# Fitting a nanobody to a YheE family protein

The surface this nanobody covers on its target, a YheE family protein from Bacillales, takes in the N-terminal tail, neighbouring strands and one face of a helix.

Target sequence: MIQHFQFKNMFENTQLPGWTFSFYFGGTKYAGNYHKDGRIEWTGPVPAEEKEESLKKQLHELMLFHVYE

Starting nanobody: EVQLVESGGGVVQPGRSLRLSCAASGFTFSSYTMHWVRQAPGKGLEWIGNIKTSGTAHYNPSLKSLVTISRDDSTNTLYLQMNSLRAEDTAIYYCAREQIEREGDWVDIYLDYWGKGTLVTVSS

A model of the two together, with the target as the first chain:
Amino acid sequence: MIQHFQFKNMFENTQLPGWTFSFYFGGTKYAGNYHKDGRIEWTGPVPAEEKEESLKKQLHELMLFHVYE
Amino acid sequence: EVQLVESGGGVVQPGRSLRLSCAASGFTFSSYTMHWVRQAPGKGLEWIGNIKTSGTAHYNPSLKSLVTISRDDSTNTLYLQMNSLRAEDTAIYYCAREQIEREGDWVDIYLDYWGKGTLVTVSS
Repeated sequence: MIQHFQFKNMFENTQLPGWTFSFYFGGTKYAGNYHKDGRIEWTGPVPAEEKEESLKKQLHELMLFHVYE
Repeated sequence: EVQLVESGGGVVQPGRSLRLSCAASGFTFSSYTMHWVRQAPGKGLEWIGNIKTSGTAHYNPSLKSLVTISRDDSTNTLYLQMNSLRAEDTAIYYCAREQIEREGDWVDIYLDYWGKGTLVTVSS
């Protein structure tokens, strides 16, 4: 389960889509950029391949709840 | 003092339904998004869903057809309805309060208070 979801706008103009994010999962802090089209760029540790799809799904849901409304 | 107390757990047969309650005190319940989370034996935390102050609920896609979250702000109570229970639904069920903090340009979202949980055992 993802914990401590953090985000900010990528751009000073907050009308432009694009966000920088971070969160904790299994004691590891992950961070990256979340683009308008849903593409995720990891800027810190990259999740292990076996858990990456699950983490991306959880991240998409968090963006829907807290960013897109 | 913030308190969250889950109740309604117990031993149930597969295929049955169960409604869990979470009694909240020590804060303005109607002002907070609330969450349900579970932990099966030997496994990590699994998010079940949340319910916003508007009453709009969101669910873990893998559980969406099996659960319903509701809230009653007049009684400060959060509910989880679970249907068609399976052995894999055996877990400790927690309610938790969502906190949103702003620090500079960042928004930080986390669960700041948790109940002690209620055990649900699905067994024939």

Every structure here is predicted, and every verdict on binding is computed from those structures rather than measured. Numbering runs sequentially along each chain, and residues belong to the nanobody unless marked as the target's. Each mutant is built from and compared with the reference, the best design so far.

## Mutant 1

Problem: In CDR3, Trp106 lies across target Gln6, Phe7, Lys8, Thr20 and Phe21, while Tyr110 rests on target His4. Does Trp106→Leu with Tyr110→Ser favour or disfavour binding?

Solution: It disfavours predicted binding. Leu106 only grazes target Gln6, Phe7 and Lys8, and Ser110 hardly reaches target His4. The lost packing probably outweighs a new hydrogen bond from Asp108 to target Gln6.

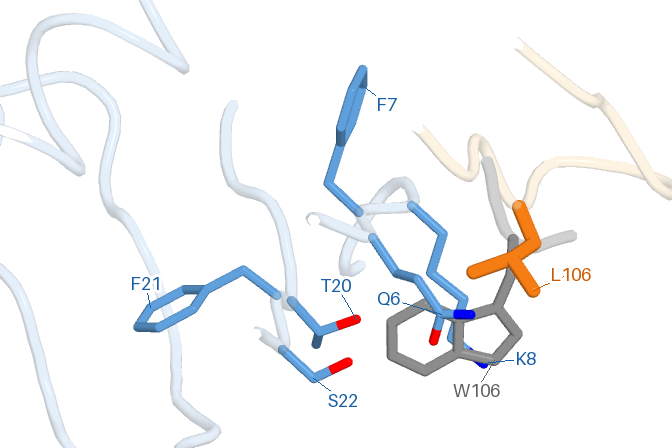
Trp106→Leu, with the old side chain gray, the new one orange, and target residues including Gln6, Phe7 and Lys8 blue. These views use one predicted model apiece and draw its polar contacts as dashes; the discussion ignores those that don't recur across predictions.

## Mutant 2

Problem: If the reference acquires Tyr110→Leu alone, replacing the ring against target His4, which way does binding move?

Solution: Downward, the prediction says. Leu110 makes no lasting contact, suggesting that an aromatic ring suits the target's histidine better.

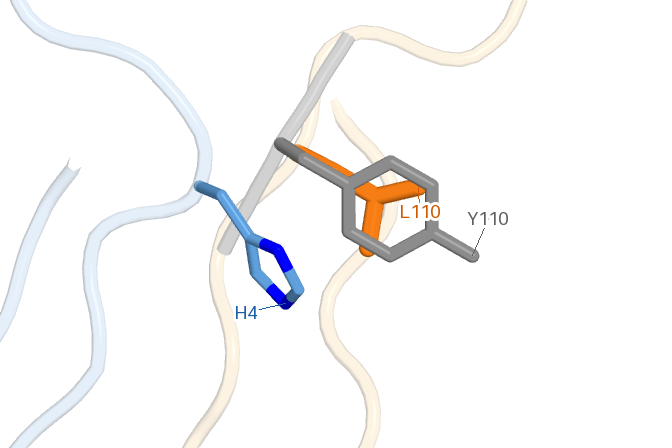
Tyr110→Leu beside target His4.

## Mutant 3

Problem: Trp106→Tyr and Tyr110→His keep rings at the positions facing the target's strands and its His4. Harmful or helpful?

Solution: Harmful, as modelled. No reliable binding arrangement emerges, so contacts cannot explain it, but aromatic character alone seems insufficient.

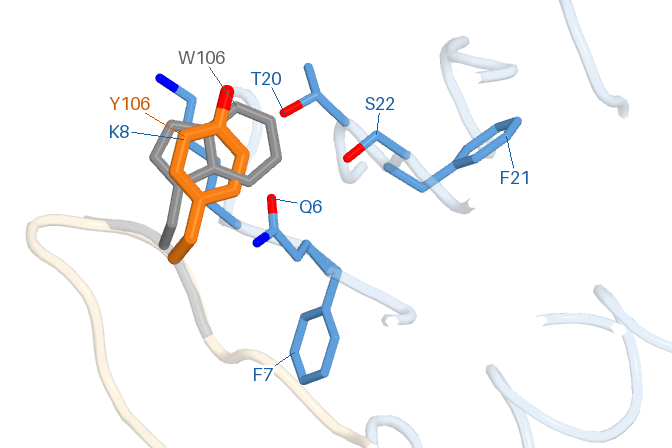
Trp106→Tyr near target Gln6, Phe7, Lys8, Thr20 and Phe21.

## Mutant 4

Problem: Ile109 in CDR3 pairs its backbone with target Phe5 and nestles against target Phe7 and His66. Does Ile109→His favour binding or disfavour it?

Solution: It strongly disfavours predicted binding, and the nanobody's placement becomes uncertain. A polar ring probably fits poorly in this largely hydrophobic spot.

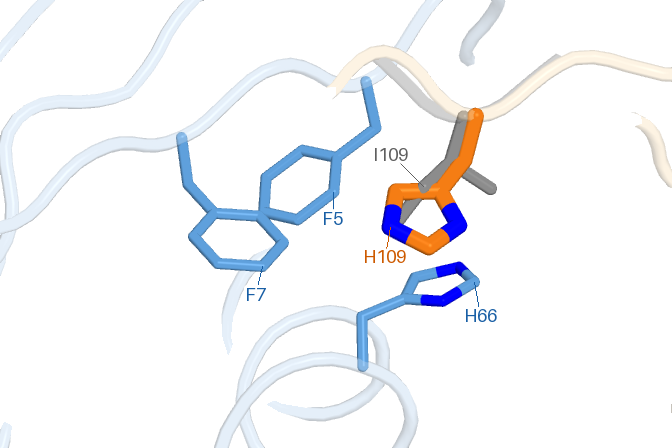
Ile109→His among target Phe5, Phe7 and His66.

## Mutant 5

Problem: In CDR3, Asp105 touches target Lys8, while Asp108 hydrogen-bonds to target His4 and touches target Gln6. Where would Asp105→Trp with Asp108→Asn take binding?

Solution: Downward, by computation. The complex is too uncertain to read, though losing negative charge near the target's lysine may contribute.

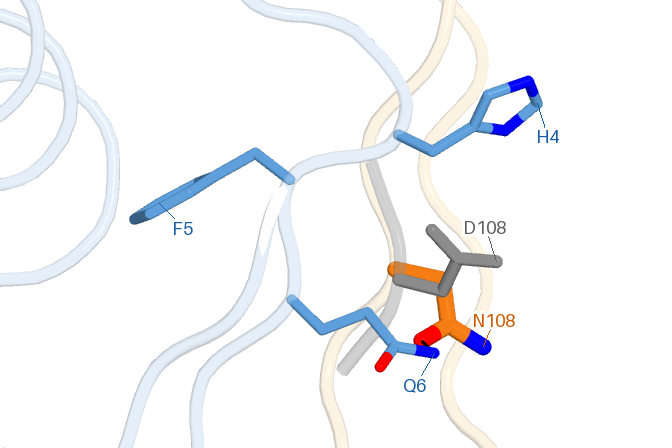
Asp108→Asn beside target His4, Phe5 and Gln6.

## Mutant 6

Problem: Lys52 in CDR2 hydrogen-bonds to the backbone of target Phe65, and Asp108 meets target His4 and Gln6. Is Lys52→Arg with Asp108→His harmful or helpful?

Solution: Helpful, in the prediction, and this mutant becomes the reference. Arg52 keeps the backbone bond, leans on target Phe65 and forms a salt bridge with target Glu69. His108 hydrogen-bonds to target Gln6. Arginine's broad, charged tip plausibly suits this aromatic and acidic patch, although neither mutation can be credited alone.

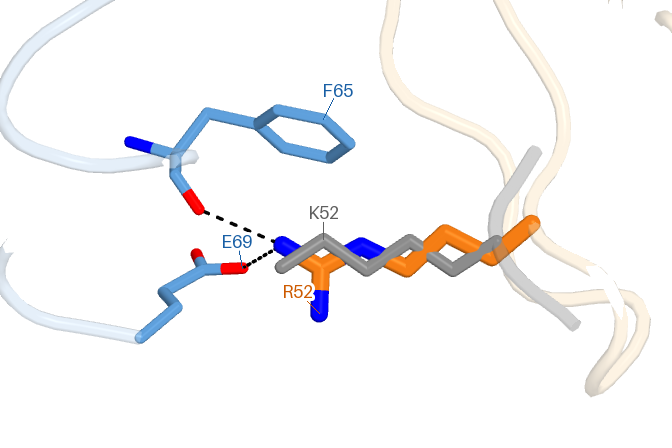
Lys52→Arg beside target Phe65 and Glu69.

## Mutant 7

Problem: Asn50 in CDR2 touches target Phe65, and His108 bonds to target Gln6. Is binding favoured or disfavoured by Asn50→Asp with His108→Gln?

Solution: Disfavoured, as computed. Gln108 preserves the hydrogen bond, but Asp50 loses steady contact, perhaps because a charge is unwelcome beside the target's phenyl ring.

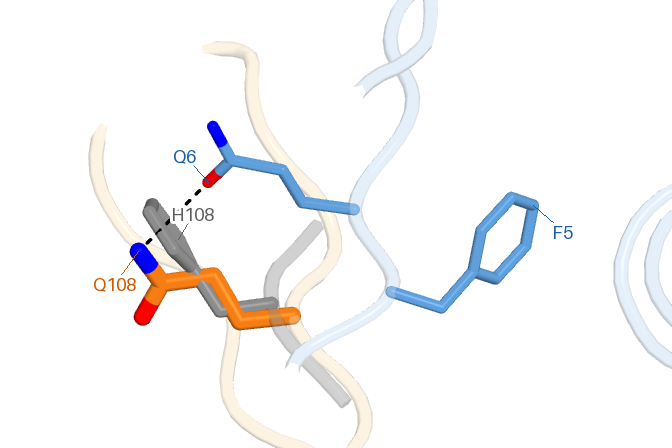
His108→Gln beside target Phe5 and Gln6.

## Mutant 8

Problem: Arg52 holds target Phe65 and Glu69, and Asp105 meets target Lys8. Given Arg52→Leu and Asp105→Trp, which way does binding go?

Solution: Far downward, in the model, with no dependable arrangement to inspect. Each mutation removes a charge complementary to the target, a plausible cause.

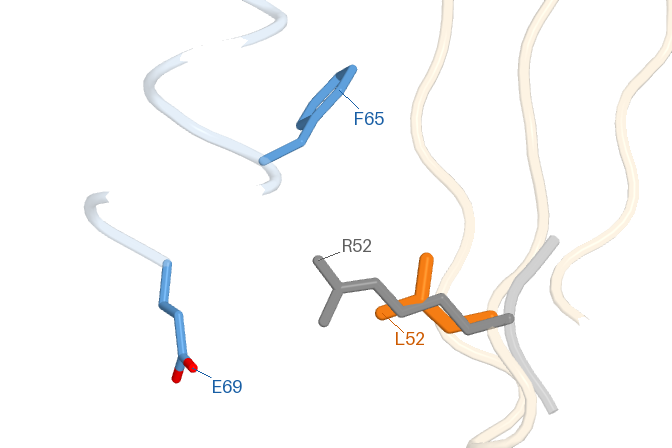
Arg52→Leu beside target Phe65 and Glu69.

## Mutant 9

Problem: Asn50→Phe and Asp105→Glu enlarge the residues touching target Phe65 and Lys8, respectively. Harmful or helpful?

Solution: Very harmful to predicted binding. Phe50 still touches target Phe65 and Glu105 gains a salt bridge to target Lys8, but Tyr110 leaves target His4. Added bulk may shift the fit, though the contacts hardly explain so large a drop.

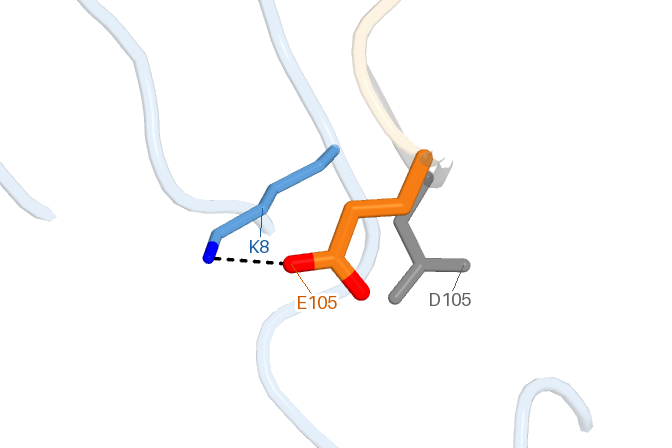
Asp105→Glu beside target Lys8.

## Mutant 10

Problem: Arg52 engages target Phe65 and Glu69, while Trp106 spans the target's strands. Does Arg52→Tyr with Trp106→Phe favour or disfavour binding?

Solution: It heavily disfavours modelled binding, leaving the docking unresolved. The lost charge, the smaller ring at position 106, or both could be responsible.

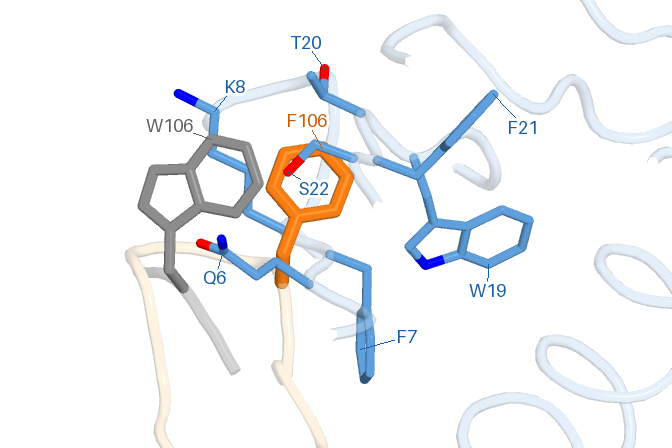
Trp106→Phe, laid onto the earlier design's pose, near target Gln6, Phe7, Lys8, Thr20 and Phe21.

## Mutant 11

Problem: Asn50 borders target Phe65, and Ile109 meets target Phe7 and His66. Where does binding move with Asn50→Asp and Ile109→Val?

Solution: Downward, as predicted. Asp50 keeps its contact this time. Val109 retains the backbone pairing but trades side-chain contact with target Phe7 for target Phe5. Valine's shorter reach or aspartate's charge may be the cost.

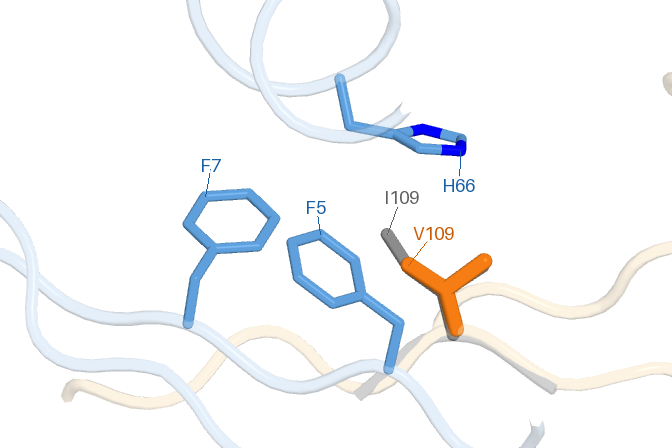
Ile109→Val among target Phe5, Phe7 and His66.

## Mutant 12

Problem: His58 in CDR2 hydrogen-bonds to target Glu61 and touches target Phe65, while Ile109 sits against target Phe7 and His66. Is His58→Val with Ile109→Thr harmful or helpful?

Solution: Severely harmful, by computation. Val58 merely touches target Glu61, and Thr109 bonds to the backbone of target Phe5 without isoleucine's packing. Grip probably suffers on both helix and strand.

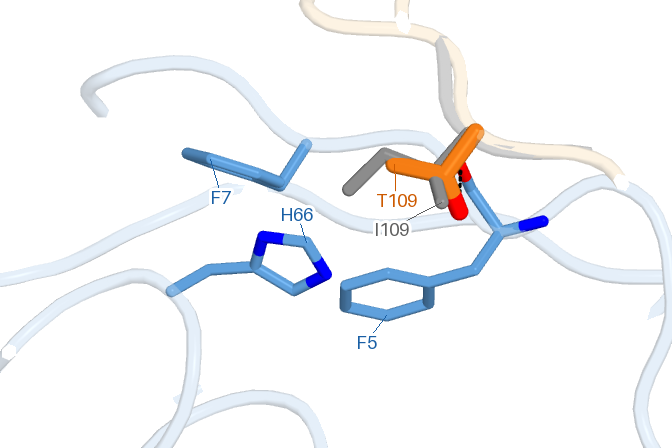
Ile109→Thr among target Phe5, Phe7 and His66.

## Mutant 13

Problem: His108 touches and hydrogen-bonds to target Gln6. Does His108→Tyr favour or disfavour binding?

Solution: It disfavours computed binding. Tyr108 keeps the contact but loses the hydrogen bond, perhaps because its hydroxyl sits too far out.

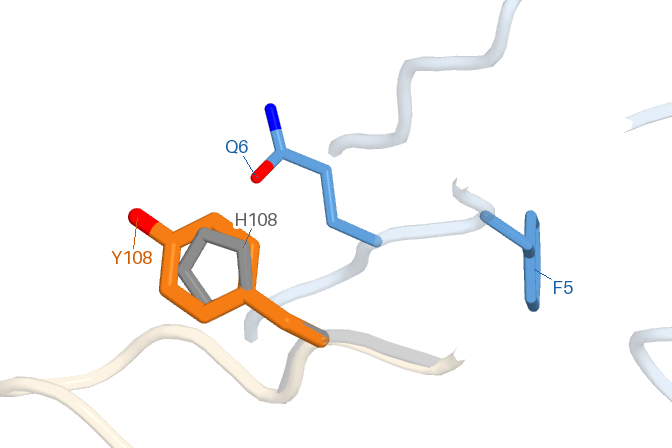
His108→Tyr beside target Phe5 and Gln6.

## Mutant 14

Problem: Suppose the same partner of target Gln6 undergoes His108→Thr. Which direction does binding take?

Solution: Probably neither: the prediction stays about flat, and the reference keeps His108. Thr108 touches and hydrogen-bonds to target Gln6, suggesting that a well-placed polar group matters more than a ring.

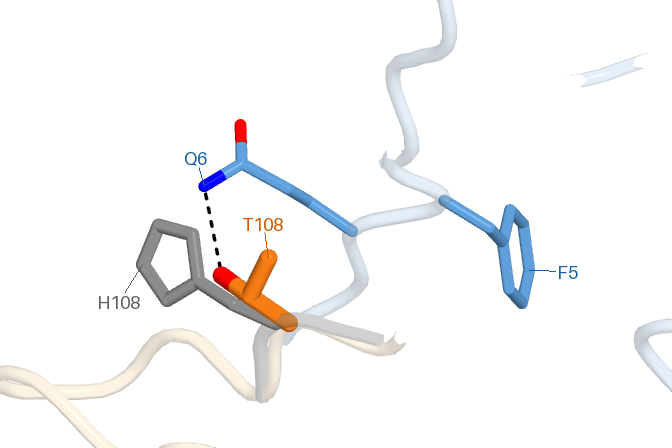
His108→Thr beside target Phe5 and Gln6.

## Mutant 15

Problem: Asn50 lies against target Phe65. Is Asn50→Val harmful or helpful?

Solution: Greatly helpful, as modelled, and this becomes the reference. Val50 keeps the contact, while framework Trp47 now reaches target Gln58, Glu61 and Leu62. A compact hydrophobic side chain probably lets the helix settle closer, as charged aspartate or bulky phenylalanine may not.

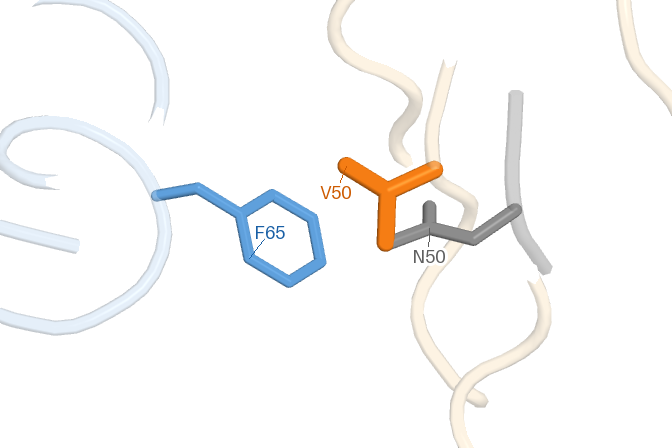
Asn50→Val beside target Phe65.

## Mutant 16

Problem: His58 now hydrogen-bonds to target Glu61 and Glu69 and touches target Leu64 and Phe65. Leu111 in CDR3 contacts target Met1. Does His58→Arg with Leu111→Glu favour or disfavour binding?

Solution: It favours predicted binding, and both mutations enter the reference. Arg58 forms salt bridges with those glutamates while keeping the packing, and Glu111 still touches target Met1. Charge pairing is a plausible reason, but the mutations' effects are not separated.

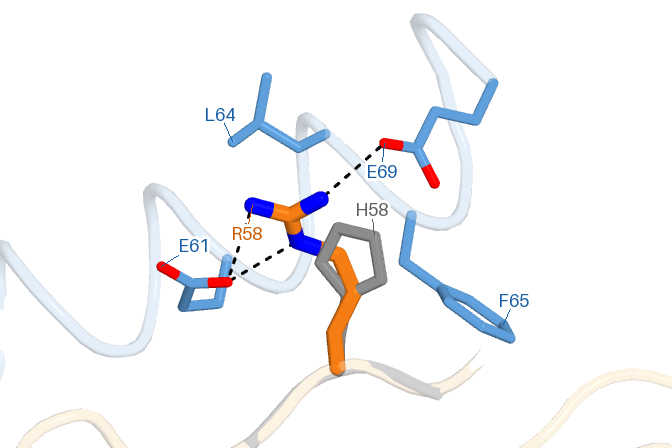
His58→Arg near target Glu61, Leu64, Phe65 and Glu69.

## Mutant 17

Problem: Arg58 bridges target Glu61 and Glu69 while lying over target Leu64 and Phe65. Where would Arg58→Lys send binding?

Solution: Downward, the model indicates. Lys58 retains only the contact with target Phe65. Positive charge alone seems insufficient, and arginine's forked tip probably spans the glutamates better.

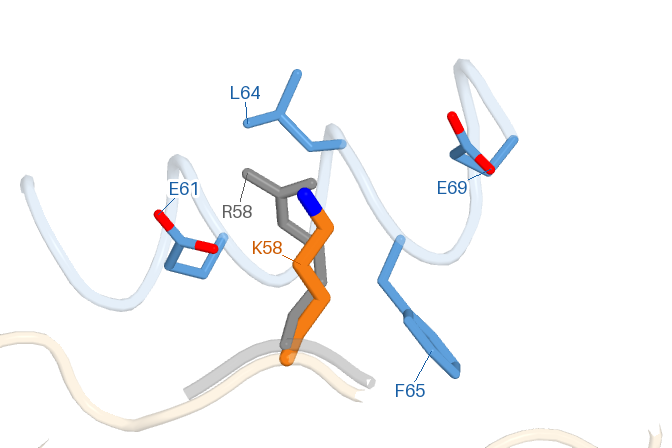
Arg58→Lys near target Glu61, Leu64, Phe65 and Glu69.

## Mutant 18

Problem: Thr33 in CDR1 touches target Phe65. Is Thr33→Tyr harmful or helpful?

Solution: Neither, as far as the prediction shows, so Thr33 stays. Tyr33 meets the same residue, while Trp47 loses contact with target Met1. The larger ring seems to offer no net advantage.

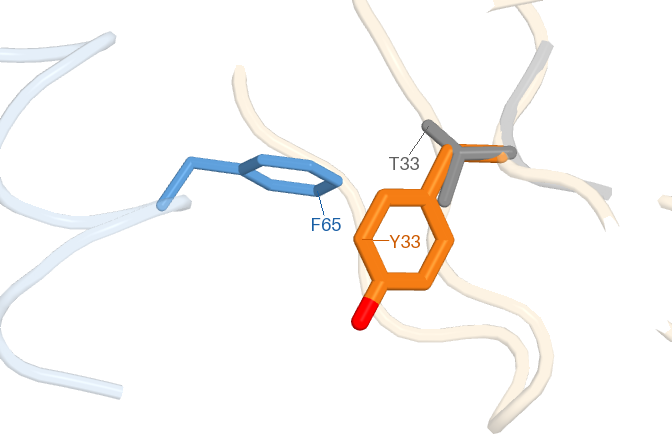
Thr33→Tyr beside target Phe65.

## What this target wants

The best design carries Asn50→Val, Lys52→Arg, His58→Arg, Asp108→His and Leu111→Glu. Its interface is confidently modelled, and its predicted binding is far better than that of the starting nanobody.

Final nanobody: EVQLVESGGGVVQPGRSLRLSCAASGFTFSSYTMHWVRQAPGKGLEWIGVIRTSGTARYNPSLKSLVTISRDDSTNTLYLQMNSLRAEDTAIYYCAREQIEREGDWVHIYEDYWGKGTLVTVSS

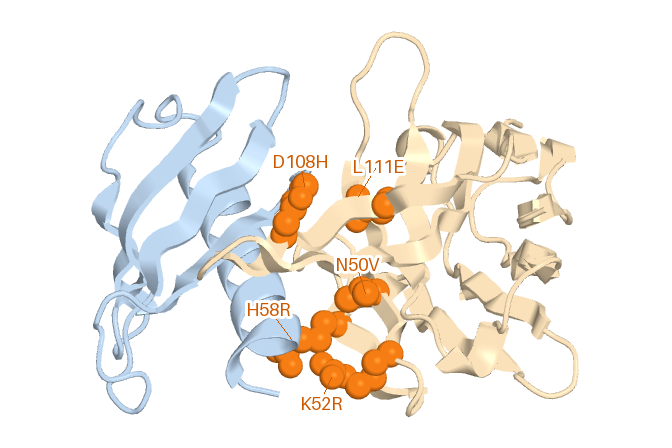
The final complex, with the target pale blue, the nanobody pale orange and the side chains that differ from the start as orange spheres.

Along the target's strand, the predictions favour a CDR3 whose Val107 and Ile109 backbones pair with target Phe7 and Phe5. Around that pairing they prefer broad Trp106, hydrophobic Ile109 and aromatic Tyr110. Position 108 accepts a hydrogen-bonding histidine or threonine, and in the final model His108 bonds to target His4.

Along the target's helix, they favour compact, nonpolar Val50 against target Phe65, with Arg52 reaching target Glu69 and Arg58 spanning target Glu61 and Glu69. Framework Trp47 supports the helix and joins Val37, Leu45, Glu111 and Trp114 around target Met1.

The predictions argue against lysine at 58, tyrosine at 108, histidine at 109 and leucine at 110. With less certainty, because the mutations come in pairs, they also discourage shrinking Trp106 or Ile109, replacing Asp105, removing the charge at 52, and placing charge or bulk at 50.